# Heavy- and light-chain changes in an antibody against a Crinkler effector protein

The target is the N-terminal domain-containing Crinkler effector protein from Rhizophagus irregularis.

Target sequence: MLGCFVVGKDKVFIIETDRIKTISQLRNSIKVYKKNVFKTFDANQITLWKVDIPVMKKLKINTDTNIAQNFGAVKLKEDFDTIEEYFGTNPTAKHIHVIVYLLLPDTTVSKSK

Starting antibody, each chain numbered sequentially: VH: EVQLLESGGGLVQPGGSLRLTCATSGFTSFNSVLSWVRQAPGKGLEWVSSYIEINGKTYYADSVKGRFTISRDNSKSTLSLHMNSLRAEDSALYFCAKGSLLVDLGGAFQSWGQGTLVTVSS VL: DIQMTQSPSTLSASVGDRVTITCRASQSISSYLAWYQQKPGKAPKLLIYTASNLKSGVPSRFSGSGSGTEFTLTISSLQPDDFATYYCQHYSSNPYTFGQGTKVEIK

The two are predicted to dock like this:
């Protein structure tokens, strides 16, 4: 089980990992679980960071928080990486393990080629 | 904790140039959008330009394209607006503002500086 | 470009009044709309983002509603600190345009 927290929201939610293996599958499970929030967005707008912090620490995470510096967060970059490679087989109970950012696509592309 | 402080405004003749600077601190957000927004005397707010921290992309209002250049120097914690070929209609109070790429906050400007005044007059 | 039209342009009210300001977009902006408060000589202050979400630290007497093309800012019981100019702004696409502003004055 992985505790997940979406920056800008107020609740931690749980993703069961017994049927999923890769970071790509984790991202899709988060999207499906939060269907009403992510329904109109692509999975590539969902950015995931590994942490290992008590659930109570969510009060110290806002949109400007440097989670890498403050909590040692590591970005989950590669879709083919396994959940086990990042979190092992026994993630700490009652912790946040995944910080989720939902980012807008680059919608102002007038200078882009 | 977020602080934005503009400087570099002044009086300039039409066709002249100015460089505005915004000192930035209190955030390390890879998801930040840094912007210039201006307000002509007695008028409303007008978005001018944005810099996207995560990818370095820049955007401009049509009214300033080709004349203004936004740039970011993270080592000096500054956002700059280089203004060339200035016109009377560019006279305004120029604010530095910080927003986010977060969907819920998007282009909304969460933090603002106090502004620096640019007057373009003969 | 998406045009944002606010109404009324000026509004006179007394302390304790319920105040409603309307913002209309020329085409759908979904819920990508913010409300700002600006006092003379000051920078704008974000009140509401994504049409209805109150920014942290903003009093609960402020609320926002709407989606698509019609949006409303409501102050349930006007306080002395609320006399200011209010702006809506969309951020659904470039350029990010503002409404012309609504000045709320003491009656």
């Amino acid at each position: 089980m992985l505790g997940c927290f979406v920056v800008g929201k107020d609740k931690v939610f749980i993703i069961e990992t017994d049927r999923i293996k890769t970071i790509s599958q984790l991202r899709n499970s988060i999207k499906v679980y939060k269907k009403n929030v992510f329904k109109t967005f692509d999975a590539n707008q969902i950015t995931l960071w590994k942490v290992d912090i008590p659930v109570m620490k969510k009060l110290k995470i806002n949109t400007d928080t440097n989670i890498a510096q403050n909590f040692g967060a590591v970005k989950l970059k590669e879709d083919f990486d396994t959940i086990e490679e990042y979190f092992g087989t026994n993630p700490t109970a009652k912790h946040i393990h995944v910080i989720v950012y939902l980012l807008l696509p680059d919608t102002t592309v007038s200078k882009s080629k | 904790e977020v602080q934005l402080l503009e400087s570099g405004g002044g009086l300039v003749q039409p066709g002249g140039s100015l460089r505005l600077t915004c000192a930035t601190s209190g955030f390390t957000s890879f998801n930040s959008v840094l912007s210039w927004v201006r307000q002509a005397p007695g008028k409303g707010l007008e978005w001018v330009s944005s810099y996207i921290e995560i990818n370095g992309k820049t955007y401009y209002a049509d009214s300033v394209k080709g004349r203004f250049t936004i740039s970011r120097d993270n080592s000096k914690s500054t956002l700059s607006l280089h203004m060339n070929s200035l016109r009377a209609e560019d006279s305004a109070l120029y604010f530095c503002a910080k927003g986010s790429l977060l969907v819920d906050l998007g282009g909304a400007f969460q933090s603002w500086g106090q502004g620096t005044l640019v007057t373009v007059s003969s | 470009d998406i045009q944002m039209t606010q109404s009324p342009s000026t509004l006179s009210a007394s302390v304790g009044d319920r105040v409603t300001i309307t913002c209309r977009a020329s085409q759908s902006i979904s819920s990508y709309l913010a409300w700002y408060q600006q006092k003379p000589g000051k920078a704008p202050k974000l009140l509401i983002y994504t049409a209805s979400n109150l920014k942290s630290g903003v009093p609960s007497r402020f609320s926002g509603s709407g989606s698509g093309t019609e949006f409303t800012l409501t102050i349930s019981s006007l306080q002395p600190d609320d006399f200011a100019t209010y702006y809506c702004q969309h951020y659904s696409s470039n350029p990010y345009t503002f409404g012309q502003g609504t000045k709320v004055e003491i009656k």

Every structure here is modelled, and every effect comes from comparing the interface scores that a structure prediction model gives to two designs, so nothing below was measured.

1. The first mutant combines three heavy-chain changes: Phe30 to Tyr, Asn31 to Pro and Val103 to Pro. In the starting design, the first baseline, Phe30 (CDR-H1) packs against target Trp49 and Tyr101, while Asn31 only grazes the target. Val103 (CDR-H3) packs among target Phe41, Leu102, Leu103 and Leu104 and shares a backbone hydrogen bond with Leu102. Predicted binding is weaker, and the baseline stays. The model no longer places the mutant reliably, so its new contacts cannot be read. Proline's rigid backbone may disturb the pairing at 103, but the three changes cannot be separated.

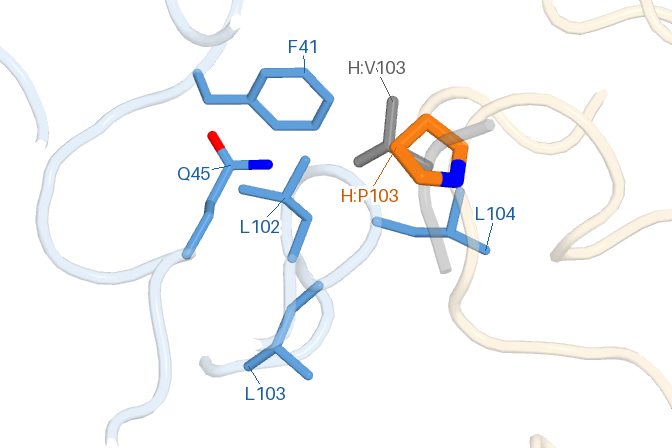
Heavy Val103 to Pro near target Phe41, Leu102, Leu103 and Leu104, with the old side chain gray, the new one orange and target residues blue. Only one of the repeated predictions is pictured each time, with dashes for its possible hydrogen bonds; some don't hold up in repeat predictions, and the text doesn't count them.

2. Heavy Lys57 to Pro is tested alone. Lys57 sits in CDR-H2 and forms a salt bridge with target Asp106. The mutant ranks lower in predicted binding, so the baseline is unchanged. Its pose is again too uncertain to give contacts. A likely reason is that proline has no positive charge to offer Asp106.

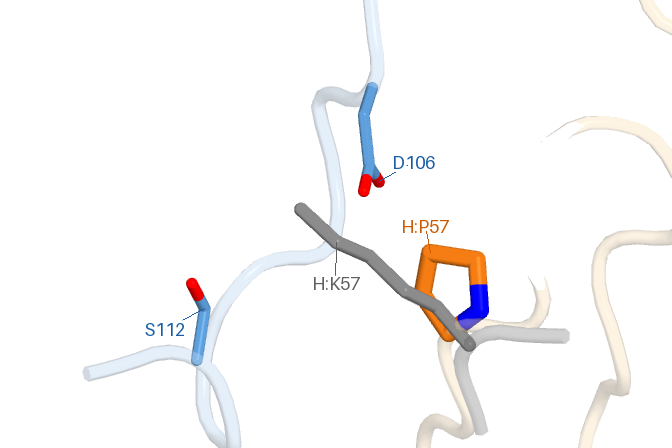
Heavy Lys57 to Pro, laid onto the earlier design's pose, with target Asp106 and Ser112.

3. Heavy Phe30 to Ser, also a single change, replaces the ring that packs on target Trp49 and Tyr101. This is predicted to be harmful, and the baseline is kept. No trustworthy placement emerges for Ser30. Serine is small and polar, so it probably cannot fill the space that phenylalanine occupies beside two aromatic residues.

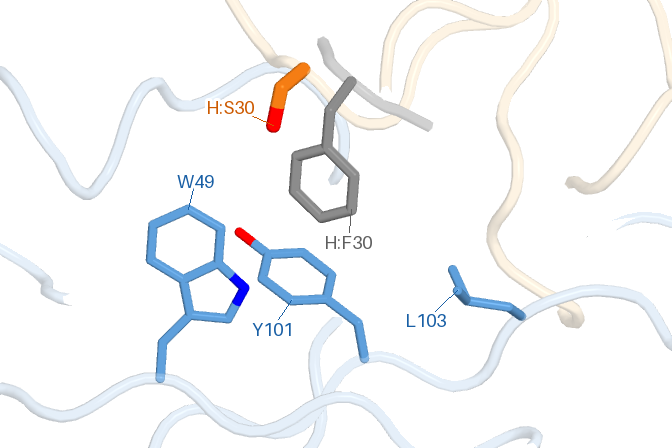
Heavy Phe30 to Ser near target Trp49, Tyr101 and Leu103.

4. Three changes come together here: heavy Lys57 to Tyr, heavy Leu102 to Ile and light Tyr32 to Trp. Lys57 holds its salt bridge with target Asp106, Leu102 (CDR-H3) packs on target Thr63, Tyr101 and Leu103, and light Tyr32 (CDR-L1) packs on target Leu104. The mutant ranks below the baseline, which therefore stands. With no dependable pose, the new contacts are unknown. Losing the positive charge at 57 may contribute, though the other two changes could matter as much.

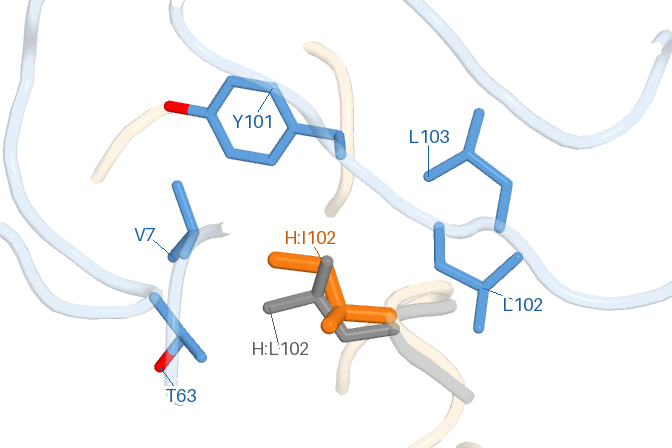
Heavy Leu102 to Ile near target Val7, Thr63, Tyr101, Leu102 and Leu103.

5. The next mutant carries heavy Phe30 to Asp, Leu101 to Asn and Val103 to Ile. Phe30 and Val103 have the contacts already described, and Leu101 (CDR-H3) shares a backbone hydrogen bond with target Leu104. Predicted binding is again weaker, leaving the baseline in place. The modelled pose is not reliable enough to show what replaces those contacts. Asp30 would put a negative charge where an aromatic ring met Trp49 and Tyr101, a plausible but unisolated cause.

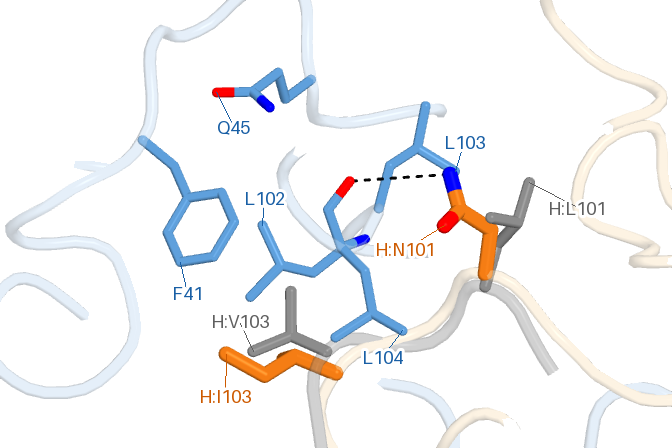
Heavy Val103 to Ile and Leu101 to Asn near target Phe41, Gln45, Leu102, Leu103 and Leu104.

6. Light Tyr91 to Gly is a single change in CDR-L3. Tyr91 makes no lasting contact with the target. Predicted binding is far stronger, and this mutant becomes the baseline. Gly91 itself only just reaches target Leu104, so direct contacts do not explain the gain. Removing a bulky side chain may relieve crowding nearby, but that is a guess.

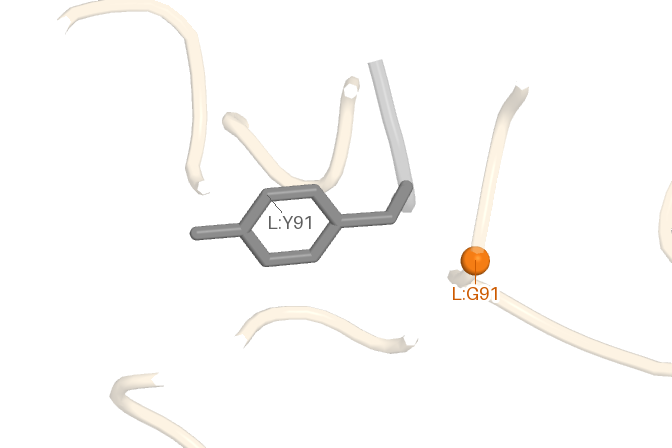
Light Tyr91 to Gly, with no target residue close enough to be drawn.

7. Four heavy-chain changes are made: Ile54 to Ser, Lys57 to Arg, Leu101 to Asn and Asp104 to Ile. In the baseline, Ile54 (CDR-H2) brushes target Lys75 and Leu103, and Lys57 pairs with Asp106. Leu101 packs on Leu103 and keeps its backbone bond with Leu104, while Asp104 (CDR-H3) forms a salt bridge with target Lys9. The group is predicted to be helpful and becomes the baseline. The Ser54 side chain now hydrogen-bonds to the backbone of target Thr107, Asn101 keeps the Leu104 bond and packs on Thr107, and Ile104 packs on Gly8. Arg57 merely skims Asp106, and contacts from heavy Thr28 to Asn66 and Leu102 to Leu103 disappear. The new polar contact at 54 may help offset two lost salt bridges, but no single change can claim the gain.

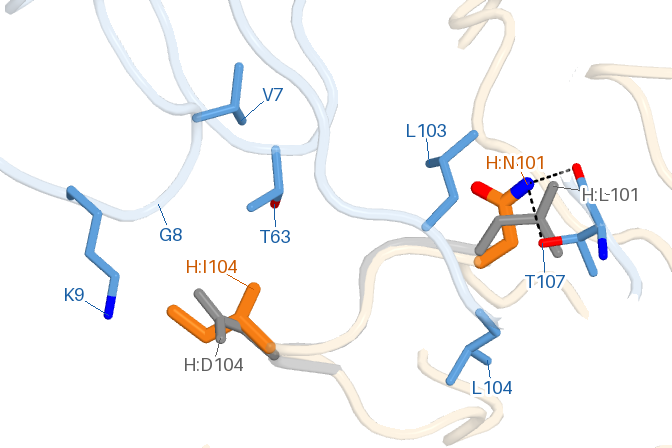
Heavy Leu101 to Asn and Asp104 to Ile near target Val7, Gly8, Lys9, Thr63, Leu103, Leu104 and Thr107.

8. This mutant has heavy Ser29 to Glu, Leu102 to Met and Leu105 to Ile, plus light Asn94 to Asp. Ser29 (CDR-H1) packs on target Asp64, Leu102 on Thr63 and Tyr101, and Leu105 (CDR-H3) on Thr63. Light Asn94 (CDR-L3) hydrogen-bonds to Asp106. The combination ranks lower, and the baseline holds. The pose shifts: Glu29 loses its contact, Asp94 swaps Asp106 for Lys111, Ile105 keeps Thr63, and Met102 gains Val7 and Leu103. Like charges may be the problem, since both new acids replace residues that touched target aspartates.

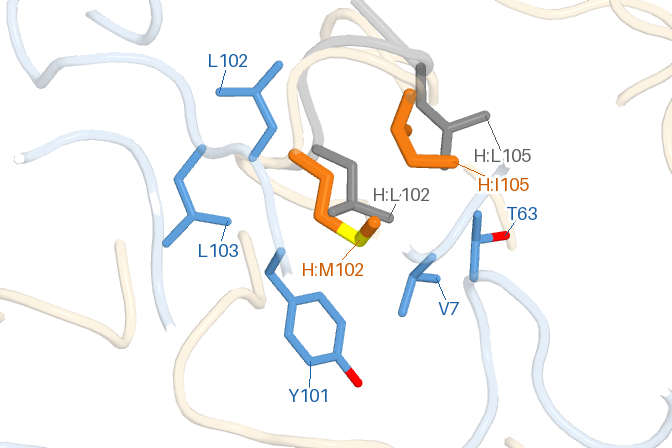
Heavy Leu102 to Met and Leu105 to Ile near target Val7, Thr63, Tyr101, Leu102 and Leu103.

9. Heavy Asn55 to Leu, heavy Gln110 to Arg and light Asn94 to Thr are combined. Asn55 (CDR-H2) packs on target Thr107 and hydrogen-bonds to the backbone of Thr108, Gln110 (CDR-H3) grazes Asp64, and light Asn94 bonds to Asp106. Predicted binding is stronger, and the mutant is carried forward as the baseline. Leu55 now packs on Asp106, light Thr94 lies loosely against Thr107, and Arg110 forms a salt bridge with Asp64. That opposite-charge pair is the likeliest help, though it is not isolated.

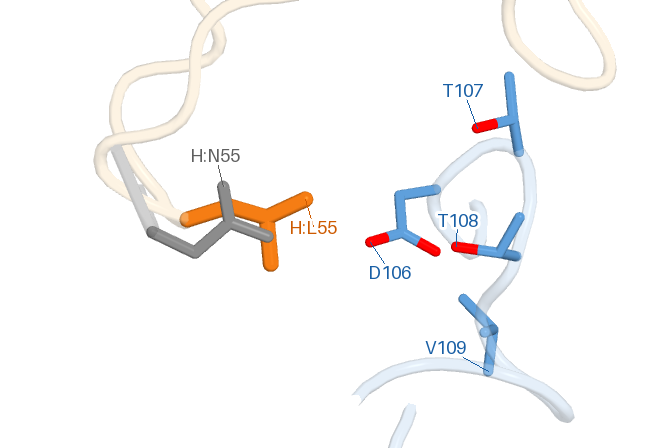
Heavy Asn55 to Leu near target Asp106, Thr107, Thr108 and Val109.

10. All three changes are in the light chain: Tyr32 to Lys, Ser93 to Thr and Thr94 to Gln. Tyr32 packs on target Leu104, Ser93 (CDR-L3) packs on Thr107, and Thr94 lightly meets Thr107. The mutant ranks far lower, so the baseline remains. Its pose moves, Lys32 hardly reaches Leu104, and neither Thr93 nor Gln94 holds a contact. Charged lysine is probably a poorer partner than tyrosine for greasy Leu104, but the changes are entangled.

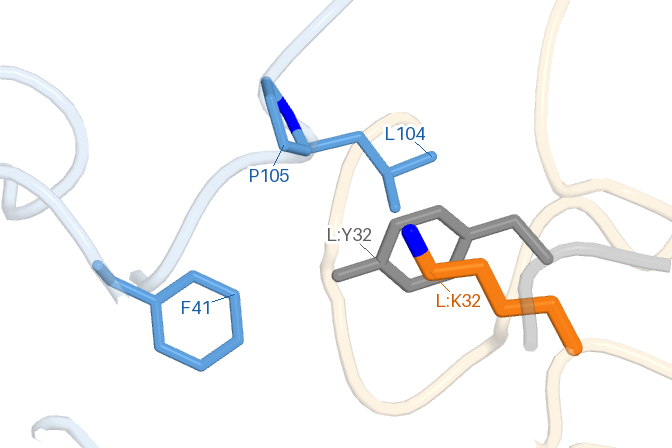
Light Tyr32 to Lys near target Phe41, Leu104 and Pro105.

11. Heavy Arg57 to Lys, Asn101 to Leu and Ile104 to Asp restore three starting residues, and light Thr94 to Asn restores a fourth. Arg57 grazes target Asp106, Asn101 packs on Leu103 and shares the backbone bond with Leu104, Ile104 packs on Gly8, and Thr94 brushes Thr107. Together the changes are predicted to be very harmful, and the baseline stays. Asp104 regains its salt bridge with Lys9 and Leu101 keeps its contacts, but Lys57 loses Asp106 and heavy Phe30 leaves Lys75. Evidently the Lys9 salt bridge is not enough to compensate; the contacts do not settle which change costs most.

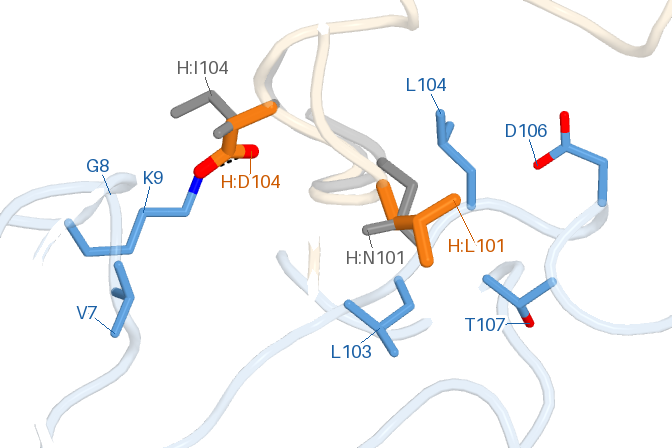
Heavy Asn101 to Leu and Ile104 to Asp near target Val7, Gly8, Lys9, Leu103, Leu104, Asp106 and Thr107.

12. Heavy Tyr59 to Thr, Lys98 to His and Val103 to Thr form the next mutant. Tyr59 (CDR-H2) packs on and hydrogen-bonds to target Asp106, Lys98 (CDR-H3) forms a salt bridge with Asp64, and Val103 fills its usual place among Phe41 and Leu102 to Leu104. Predicted binding is much weaker, and the baseline is retained. The pose shifts, Thr59 and His98 lose their contacts, and Thr103 keeps the leucines but not Phe41. Loss of the charge pairing at Asp64 is a reasonable suspect, alongside the other two changes.

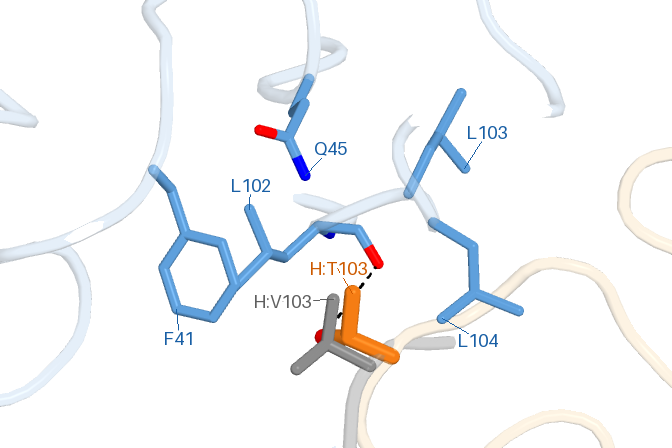
Heavy Val103 to Thr near target Phe41, Gln45, Leu102, Leu103 and Leu104.

13. Here heavy Phe30 to Asp and Val103 to Phe join light Ser93 to Asp and Pro95 to Leu. Phe30 now packs on target Thr47, Trp49, Lys75, Tyr101 and Leu103; Val103 is as before, light Ser93 packs on Thr107, and light Pro95 (CDR-L3) has no lasting contact. The mutant falls far below the baseline, which is kept. Its placement is too doubtful to interpret. Replacing the broad, greasy Phe30 with a charged residue may be costly, but the set does not isolate it.

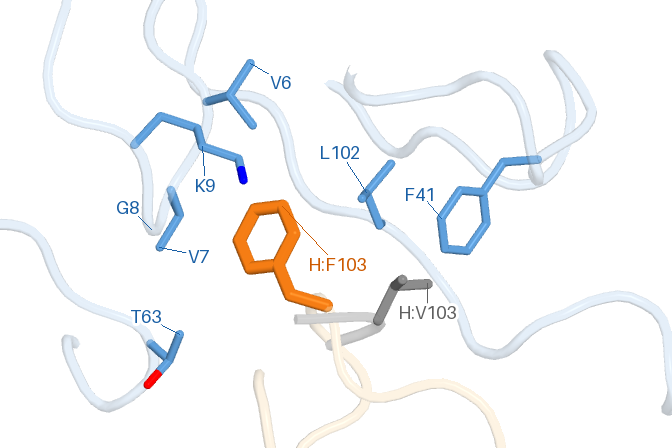
Heavy Val103 to Phe near target Val6, Val7, Gly8, Lys9, Phe41, Thr63 and Leu102.

14. Heavy Leu102 to Asn is made alone, at a residue packing on target Thr63 and Leu103. It is predicted to be severely harmful, and the baseline does not move. Asn102 still touches Thr63 but loses Leu103, and Phe30 also loses Lys75. Asparagine's polar side chain probably suits greasy Leu103 poorly.

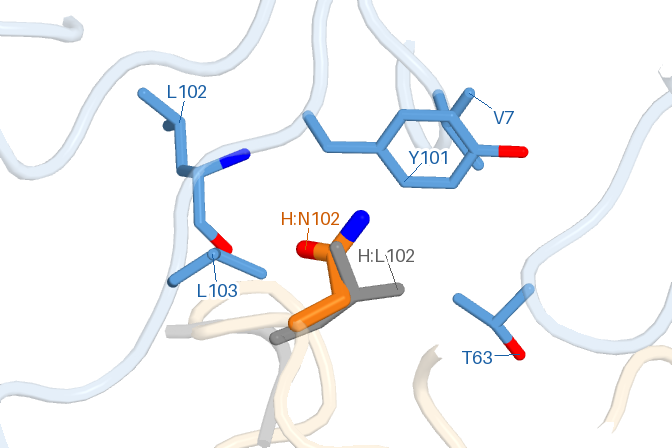
Heavy Leu102 to Asn near target Val7, Thr63, Tyr101, Leu102 and Leu103.

15. Heavy Leu55 to Arg, another single change, alters a residue that packs on target Asp106. It is predicted to be harmless, ranking about level with the baseline, which is not replaced. Arg55 still packs on Asp106 and adds a salt bridge, while Leu102 gains Val7. The extra charge pairing apparently brings little net benefit.

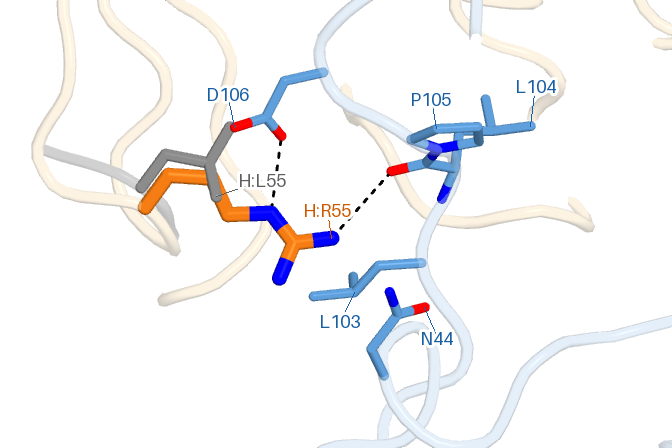
Heavy Leu55 to Arg near target Asn44, Leu103, Leu104, Pro105 and Asp106.

The best design overall is therefore the mutant from paragraph 9, predicted to bind far more strongly than the starting antibody.

Final antibody: VH: EVQLLESGGGLVQPGGSLRLTCATSGFTSFNSVLSWVRQAPGKGLEWVSSYIESLGRTYYADSVKGRFTISRDNSKSTLSLHMNSLRAEDSALYFCAKGSNLVILGGAFRSWGQGTLVTVSS VL: DIQMTQSPSTLSASVGDRVTITCRASQSISSYLAWYQQKPGKAPKLLIYTASNLKSGVPSRFSGSGSGTEFTLTISSLQPDDFATYYCQHGSSTPYTFGQGTKVEIK

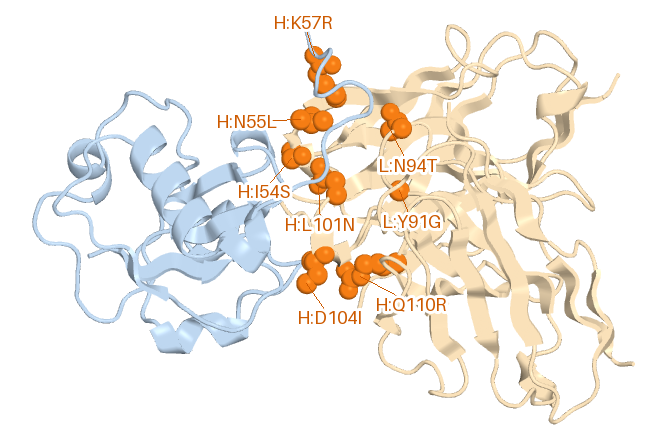
The whole final complex, with target pale blue, antibody pale orange and the side chains that differ from the start shown as orange spheres.

**What this target wants from a binder**

The predictions favor a greasy core in the heavy chain. Position 30 wants phenylalanine: serine alone is harmful, and aspartate fails in both its groups. Position 102 wants leucine, with asparagine clearly poor by itself. Valine is the safest choice at 103, although its four replacements were only tested in company.

Around that core, positive charge suits the target's acidic residues: Lys98 and Arg110 both face Asp64. Position 57 accepts lysine or arginine but not proline, and position 55 tolerates leucine or arginine. Asn101 and Ile104 belong to favored combinations, without individual proof. In the light chain, Gly91 has the clearest support, while Tyr32 and Ser93 are best left alone, since their replacements appear only in losing groups. Avoid proline at 57, polar or acidic residues at 30, and, more tentatively, new acids near Asp64 and Asp106.